The target is L-fucose mutarotase from Acidobacteriota, and the binder is a minibinder of 89 residues.

Target sequence: MKKSAPKKSRVSKKNKRYCLTLDLKNDPKLIAEYKKYHEKIWPEITRSITGSGIVDLEIYLLGTRMFMIMEVNGKFSFEAKSKADESNPKVQEWEQLMWKFQQPLPQAKPGQKWMLMDRIFKLES

Starting binder sequence, the first current lead: SEEEELFREASRLFRELAEKVAKGDKESVERILEEIIRLMKEMLKKGNFELVEILAQAYDSHVDQATRVNPEFKLKRFSEEELIEALKQ

The predicted pose of the binder on its target:
């Protein structure tokens, strides 16, 4: 009779969550066009996102204010994503196209668009 | 491709532009903007009108943001007239 293997102790590794915000230019035609680009996102952009360790990403819009929530695994870092994007021509083309629609927030530094939001409360269980 | 290479170069210039704007380096900002215009004119000569429109819109957005940070630089938006003049040469 074979002994069963000891139970494997598992440490659950939680994905991290990041929330970002950005505005759209206040032009209904541009807003509609922006939404249309996100109905059928370029496959190269999807591959870039998933390849960087982003396991889920949603963008919400209220008026001209956008909110992005991302869930990332242990592969992800903002620095690594940024460097990969800089060397990816399709990502660069997409980012330049997005400038047509996106409006940086007043507190954005030069060249900055999506801004990371601080978490000011988390309900602990 | 040549188009991908031009977008990569333009993106690098926009990143450098942001750095020089943050440092208040007017001379570098003006030089970088001239270089971006040169790339757009090169793309126009090759017939890449859609890509130039994308870059021209990005250019103006970057100028608007830079003007908010350094209004004394008196930066000018890229004009459609500059594109037309480049096509005549």
């Amino acid at each position: 009779m074979k002994k069963s293997a000891p139970k494997k102790s598992r440490v659950s590794k939680k994905n991290k969550r990041y929330c970002l915000t950005l505005d759209l230019k206040n032009d209904p035609k541009l807003i509609a066009e922006y939404k249309k680009y996100h109905e059928k996102i370029w496959p190269e952009i999807t591959r870039s996102i998933t390849g960087s360790g982003i396991v889920d990403l949603e963008i919400y819009l209220l008026g001209t204010r956008m909110f992005m929530i991302m869930e990332v695994n242990g592969k992800f870092s903002f620095e690594a994503k940024s460097k990969a994007d800089e060397s990816n021509p399709k990502v660069q083309e997409w980012e330049q196209l997005m400038w047509k629609f996106q409006q940086p927030l007043p507190q954005a530094k030069p060249g900055q668009k999506w801004m990371l939001m601080d978490r000011i409360f988390k309900l602990e269980s | 491709s040549e188009e991908e290479e031009l977008f990569r170069e333009a993106s690098r210039l926009f990143r450098e532009l942001a750095e020089k704007v943050a440092k208040g380096d007017k001379e570098s900002v003006e030089r970088i903007l001239e270089e971006i215009i040169r790339l757009m004119k090169e793309m126009l000569k090759k017939g890449n009108f859609e890509l130039v429109e994308i870059l021209a819109q990005a250019y103006d957005s970057h100028v608007d943001q830079a003007t908010r940070v350094n209004p004394e630089f008196k930066l000018k938006r890229f004009s459609e007239e500059e594109l037309i003049e480049a096509l005549k040469q």

All structures and outcomes here are computed: each effect is a structure prediction model's judgement of the interface, and no experiment has confirmed any of them.

Problem: Is binding impaired by Arg15Tyr/Ile54Asp/Arg68Val? In the current lead, the binder's Arg15, on helix 1, rests against the target's Glu86. Ile54, on helix 3, packs against the target's Gln96 and Leu97. Arg68, further along helix 3, makes only marginal contact with the target's Gln103, Pro104, Leu105 and Pro106.

Solution: Yes, impaired, and by a large margin in the prediction. The model finds no placement of this variant that it trusts, so there are no new contacts to read. One likely contributor is Asp54, which puts a negative charge where a greasy side chain was packed, but three changes arrive together and none can be blamed alone. The current lead stays as it is.

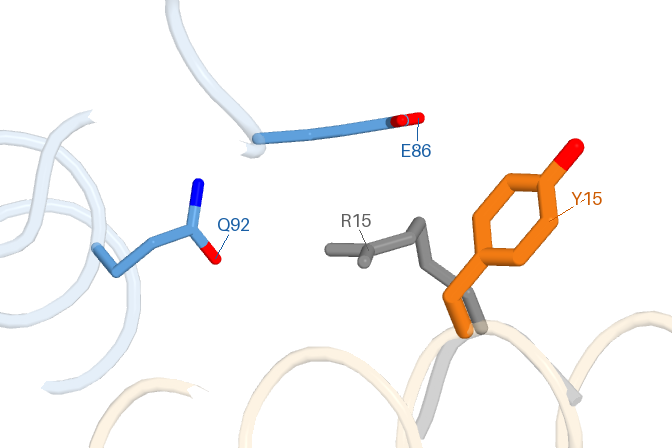
Arg15Tyr on the binder, with the variant laid onto the earlier design's pose: old side chain gray, new one orange, target residues Glu86 and Gln92 blue. In every panel, a dashed line is a polar contact in that particular model; the text counts only contacts that most of the models share.

Problem: Is the Gln57Val variant an improvement over the current lead for binding the target? Gln57 sits on helix 3 of the binder and lies against the target's Lys100.

Solution: No, it's on par; predicted binding is about the same. Val57 still packs against Lys100, while the neighboring binder residue Ser61 loses its hydrogen bond to the target's Lys25. The contact at position 57 probably relies on the carbon-rich part of the lysine side chain, which a small nonpolar residue can also cover. The change is not carried forward.

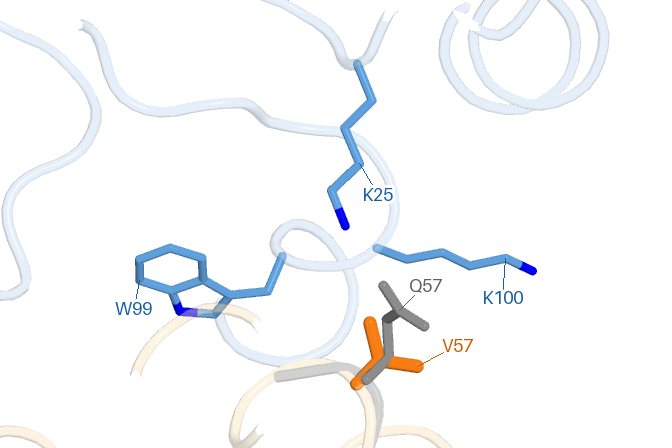
Gln57Val on the binder, shown with target residues Lys25, Trp99 and Lys100.

Problem: Tell me whether the Arg8Glu variant gains or loses affinity for the target. Arg8 is on helix 1 of the binder, where it only grazes the target's Glu86, Ser87 and Pro89.

Solution: It loses affinity, and the predicted loss is large. The model no longer places the binder with confidence, so the surroundings of Glu8 cannot be described. Charge offers a plausible reason: the change swaps a positive side chain for a negative one close to the target's own Glu86, and like charges repel. The current lead keeps Arg8.

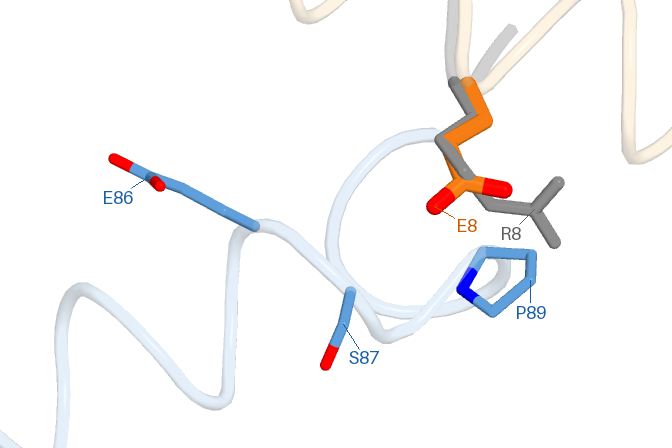
Arg8Glu on the binder, with the variant laid onto the earlier design's pose, beside target residues Glu86, Ser87 and Pro89.

Problem: Up, down, or flat: binding after Glu4Lys/Gln57Leu/Arg68Ala? Glu4, near the start of helix 1 on the binder, packs against the target's Pro89. Gln57 lies against the target's Lys100, and Arg68 has its marginal contacts with Gln103 through Pro106 of the target.

Solution: Down, plainly, by prediction. Leu57 keeps the contact with Lys100, but Ala68 has no lasting contact with the target, and Lys4 now sits close to the target's Lys90. Two positive charges near each other are a likely cost, though the three changes are not separated here. The current lead is unchanged.

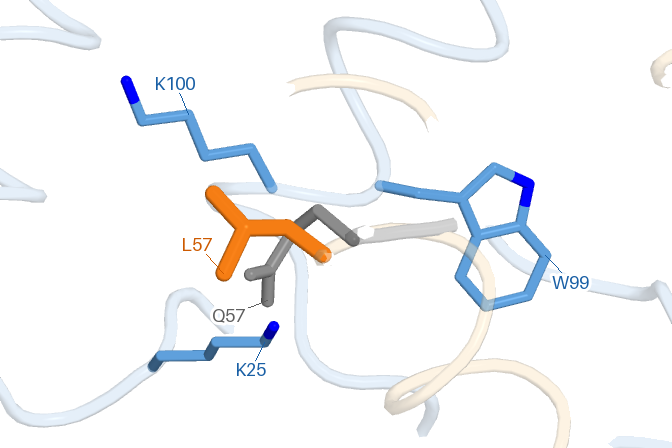
Gln57Leu on the binder, shown with target residues Lys25, Trp99 and Lys100.

Problem: Should I prioritize Ser11Tyr when choosing which binders to make? Ser11, on helix 1 of the binder, is small and polar. It packs against the target's Gln92 and forms a hydrogen bond with it.

Solution: No particular reason; predicted binding is unchanged. Tyr11 packs against both Glu86 and Gln92 of the target, but the hydrogen bond to Gln92 is gone. The broader contact of a large aromatic ring may roughly pay for the lost bond. Ser11 stays in the current lead.

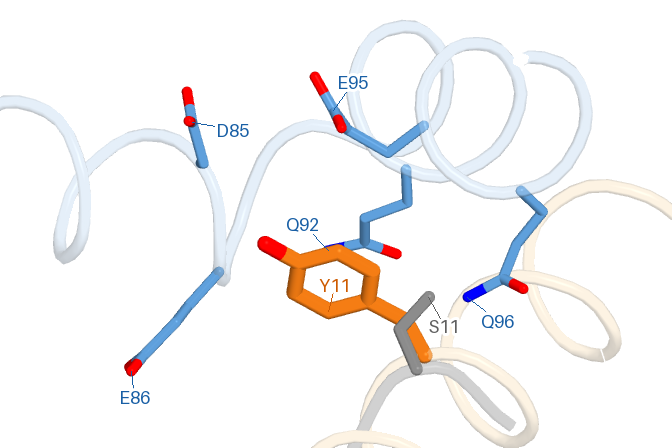
Ser11Tyr on the binder, shown with target residues Asp85, Glu86, Gln92, Glu95 and Gln96.

Problem: Is binding impaired by Ser61Lys? Ser61 is on helix 3 of the binder. It packs against the target's Trp99, forms a hydrogen bond to that residue's backbone, and forms another to the target's Lys25.

Solution: Yes, impaired, and severely in the prediction. No trustworthy pose emerges for the variant, so the fate of those bonds is unknown. Lysine is much bulkier than serine and brings a positive charge to a spot that already faces the positive Lys25, so crowding, repulsion or both may be at work. The current lead retains Ser61.

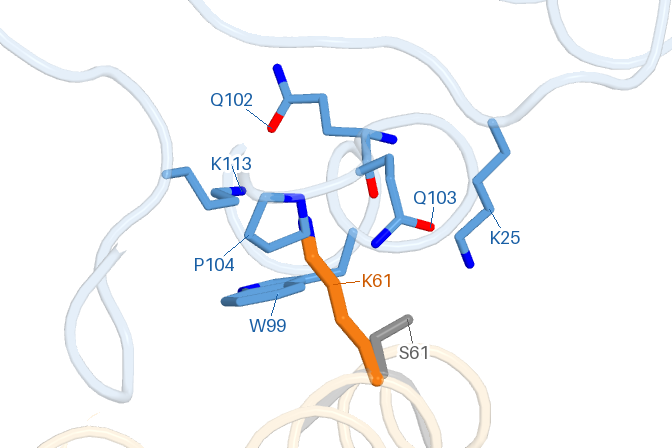
Ser61Lys on the binder, with the variant laid onto the earlier design's pose, near target residues Lys25, Trp99, Gln102, Gln103, Pro104 and Lys113.

Problem: Is the Arg8Tyr/Gln57Val/Gln65Leu variant an improvement over the current lead for binding the target? Arg8 grazes Glu86, Ser87 and Pro89 of the target, and Gln57 covers Lys100. Gln65, on helix 3 of the binder, packs against the target's Pro104 and Pro110 and forms hydrogen bonds to the backbone of Lys109, Gly111 and Gln112.

Solution: No, it's a step backward, with predicted binding plainly weaker. Tyr8 gains real contacts: it packs against Glu86, Ser87 and Gln92 and forms a hydrogen bond to the backbone of Glu86. Val57 stays on Lys100, and the binder's Leu51 newly touches Glu93. Leu65, however, keeps only Pro110. A leucine side chain cannot form hydrogen bonds, so the loss of three of them is the likeliest cost, though the changes are not tested apart. None is carried forward.

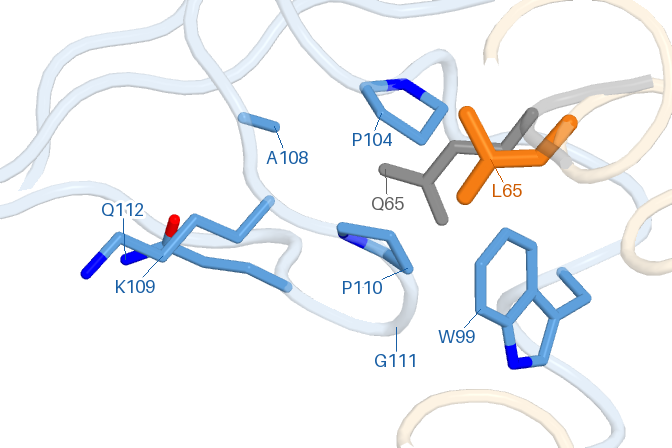
Gln65Leu on the binder, shown with target residues Trp99, Pro104, Ala108, Lys109, Pro110, Gly111 and Gln112.

Problem: Tell me whether the Ala58Val/His62Arg/Gln65Phe variant gains or loses affinity for the target. All three positions are on helix 3 of the binder. Ala58 and His62 both pack against the target's Trp99, while Gln65 touches Pro104 and Pro110 and holds the backbone of Lys109, Gly111 and Gln112 through hydrogen bonds.

Solution: It loses affinity, by a wide margin in the prediction. The model commits to no pose, so the new side chains have no contacts to report. Phenylalanine, like leucine, has no side-chain group that could replace glutamine's hydrogen bonds, which may be part of the problem. The other two changes could matter as much. The current lead stands.

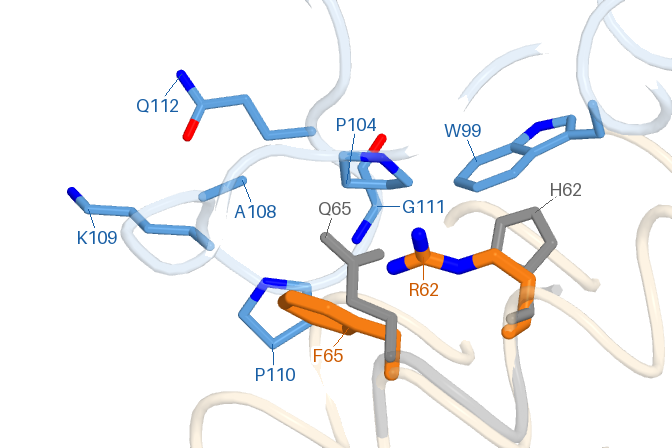
Gln65Phe and His62Arg on the binder, with the variant laid onto the earlier design's pose, near target residues Trp99, Pro104, Ala108, Lys109, Pro110, Gly111 and Gln112.

Problem: Up, down, or flat: binding after Val69Tyr? Val69 lies toward the end of helix 3 on the binder and packs against the target's Pro110.

Solution: Up, and by a large step in the prediction. Tyr69 packs against the same proline, and the binder's Leu51 picks up a contact with the target's Glu93. Aromatic rings often pack well against proline, and tyrosine offers far more surface than valine, so a fuller contact is the likely reason. The variant becomes the current lead, and Tyr69 is carried forward.

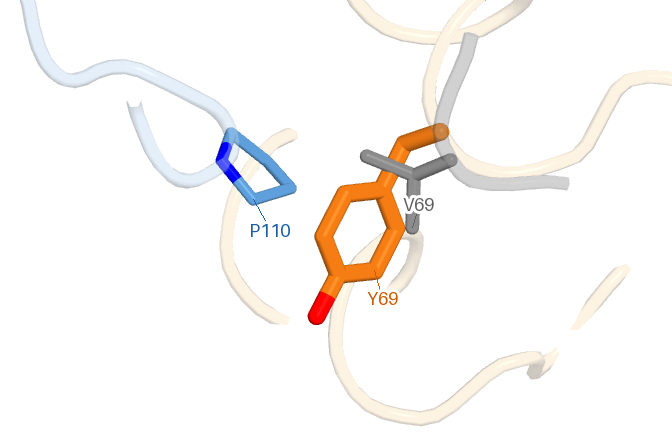
Val69Tyr on the binder, shown with target residue Pro110.

Problem: Should I prioritize Tyr69Leu when choosing which binders to make? In the current lead, Tyr69 on helix 3 of the binder packs against the target's Pro110.

Solution: No, deprioritize it; predicted binding falls a long way. Leu69 still touches Pro110, but the binder's His62 loses a hydrogen bond to the target's Trp99. Leucine, like the earlier valine, is nonpolar but lacks a ring, which suggests that greasiness alone is not enough here and that the aromatic side chain matters. The current lead keeps Tyr69.

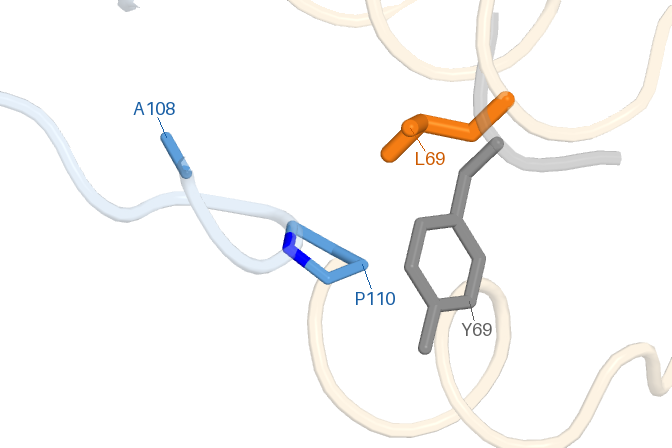
Tyr69Leu on the binder, shown with target residues Ala108 and Pro110.

Problem: Is binding impaired by Arg8Leu? In the current lead, Arg8 on helix 1 of the binder packs against the target's Pro89.

Solution: Not at all; it's enhanced, with a plain predicted gain. Leu8 packs against Ser87, Pro89 and Gln92 of the target, and the binder's Glu4 also settles against Pro89. A nonpolar side chain probably suits the proline better than a charged one, which has to give up some of its water to pack there. The variant becomes the current lead, now carrying Leu8 and Tyr69.

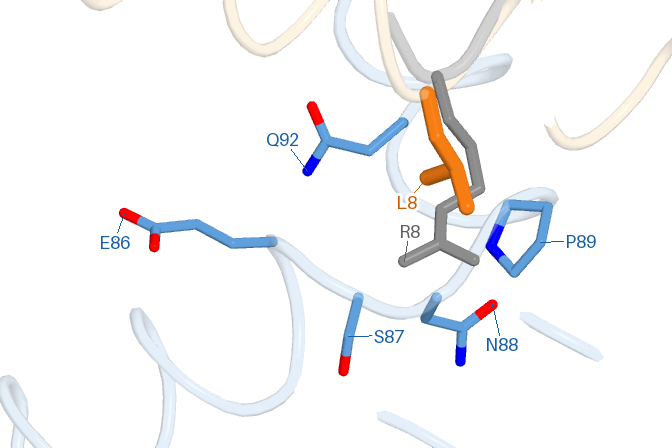
Arg8Leu on the binder, shown with target residues Glu86, Ser87, Asn88, Pro89 and Gln92.

Problem: Is the Ala22Glu variant an improvement over the current lead for binding the target? Ala22, on helix 1 of the binder, packs against the target's Pro110.

Solution: No, it's on par by prediction. Glu22 keeps the contact with Pro110 and adds a salt bridge with the target's Lys109. The opposite charges are well matched, yet the contacts do not show why this brings no gain. One possibility is that the cost of stripping water from both charges cancels the benefit. Ala22 remains in the current lead.

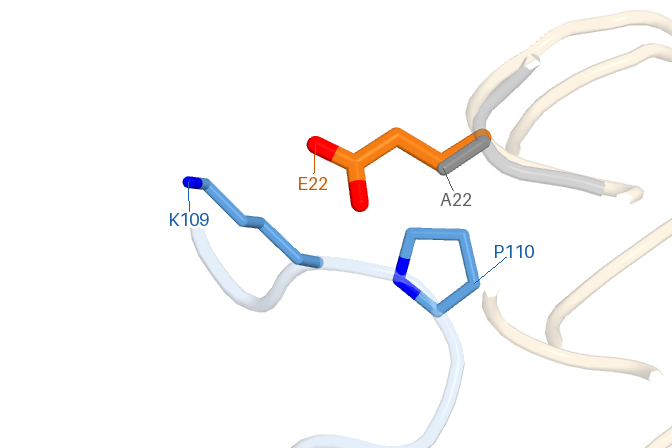
Ala22Glu on the binder, shown with target residues Lys109 and Pro110.

Problem: Tell me whether the His62Val variant gains or loses affinity for the target. In the current lead, His62 on helix 3 of the binder packs against the target's Trp99 and forms a hydrogen bond with it.

Solution: Neither; predicted affinity is essentially unchanged. Val62 still packs against Trp99 but cannot form the hydrogen bond. Elsewhere, the binder's Ser11 gains one to the target's Gln96, which may help balance the loss. His62 is kept.

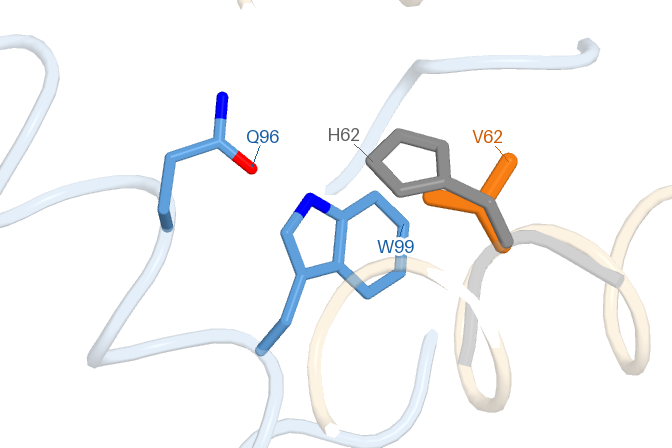
His62Val on the binder, shown with target residues Gln96 and Trp99.

Problem: Up, down, or flat: binding after Ala86Glu? Ala86 is on helix 4 of the binder and has no lasting contact with the target.

Solution: Flat, according to the prediction. Glu86 of the binder, not to be confused with the target's own Glu86, makes no lasting contact either. With nothing on the target within steady reach, the added charge probably has little to act on. The current lead keeps Ala86.

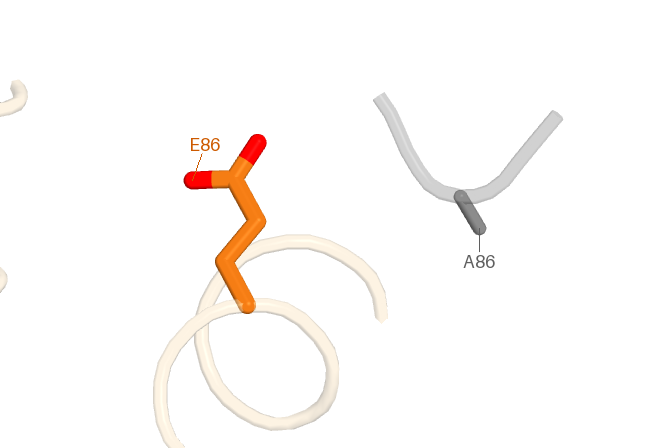
Ala86Glu on the binder, with the old binder laid onto the new pose and no target residue close enough to be drawn.

Problem: Should I prioritize Phe7Ile/Ala22Glu/His62Gln when choosing which binders to make? In the current lead, Phe7 on helix 1 of the binder packs against the target's Gln92, Glu93 and Gln96. Ala22 touches Pro110, and His62 both packs against Trp99 and hydrogen-bonds to it.

Solution: Yes, prioritize it; predicted binding plainly rises. Ile7 packs against Pro89, Gln92 and Glu93, Glu22 forms its salt bridge with Lys109 while staying on Pro110, and Gln62 still packs against Trp99. The binder's Ser11 gains a hydrogen bond to Gln92, while Leu8 loses its contact with Gln92 and Leu51 loses Glu93. Ala22Glu alone leaves binding flat on this same background, so the gain probably depends on Phe7Ile, His62Gln or the combination; the contacts do not settle which. All three changes are carried forward in the new current lead.

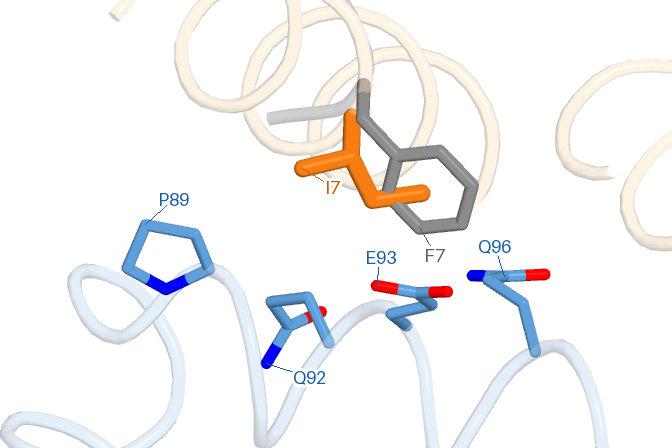
Phe7Ile on the binder, shown with target residues Pro89, Gln92, Glu93 and Gln96.

Problem: Is binding impaired by Ile84Val? Ile84 is on helix 4 of the binder and has no lasting contact with the target.

Solution: No, it's preserved, at about the same predicted level. Val84 makes no lasting contact with the target either, and the two side chains are both nonpolar and similar in size, so a small effect is unsurprising. Ile84 stays.

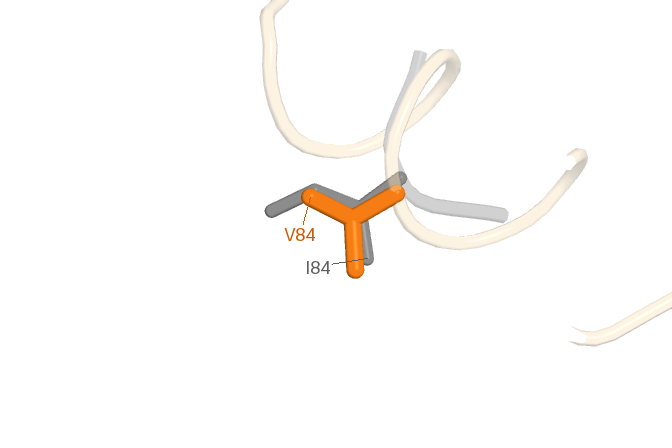
Ile84Val on the binder, with no target residue close enough to be drawn.

The best design overall is therefore the lead that carries Phe7Ile, Arg8Leu, Ala22Glu, His62Gln and Val69Tyr, and it is predicted to bind far better than the starting binder.

Final binder sequence: SEEEELILEASRLFRELAEKVEKGDKESVERILEEIIRLMKEMLKKGNFELVEILAQAYDSQVDQATRYNPEFKLKRFSEEELIEALKQ

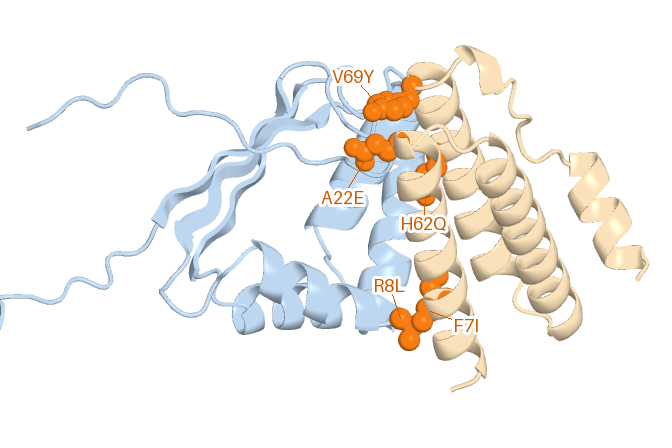
The whole final complex, with the target pale blue, the binder pale orange, and the side chains that differ from the start as orange spheres.

What this target wants, as far as the predictions go, is a binder that lays two helices, 1 and 3, across its prolines, its Trp99 and the polar helix residues between them. The clearest preference is at binder position 69, facing Pro110: tyrosine is favored strongly over both valine and leucine. At position 8, near Pro89 and Glu86, the predictions favor leucine over arginine and warn against glutamate. Tyrosine there makes good contacts but has been tried only alongside other changes, so its own value is open.

On helix 3, the predictions favor keeping Ser61, small and polar, beside Trp99 and Lys25, and avoiding lysine there. Gln65 is worth keeping for its hydrogen bonds to the backbone of Lys109, Gly111 and Gln112; both variants that replace it with a nonpolar residue do worse, though always in company with other changes. Aspartate at position 54 and lysine at position 4 carry the same kind of doubt, since each appears only in a losing combination.

Other positions are more forgiving. Position 11 accepts serine or tyrosine, position 57 accepts glutamine or valine, position 62 accepts histidine or valine, and position 22 accepts alanine or glutamate, all with little predicted difference. Isoleucine at 7 and glutamine at 62 belong to a winning combination, but neither has been tested alone. The single changes tried on helix 4, which lies out of steady contact with the target, make little difference. The predictions therefore favor spending effort on shape and polarity where helices 1 and 3 meet the target, and treating an extra salt bridge as no guarantee of tighter binding.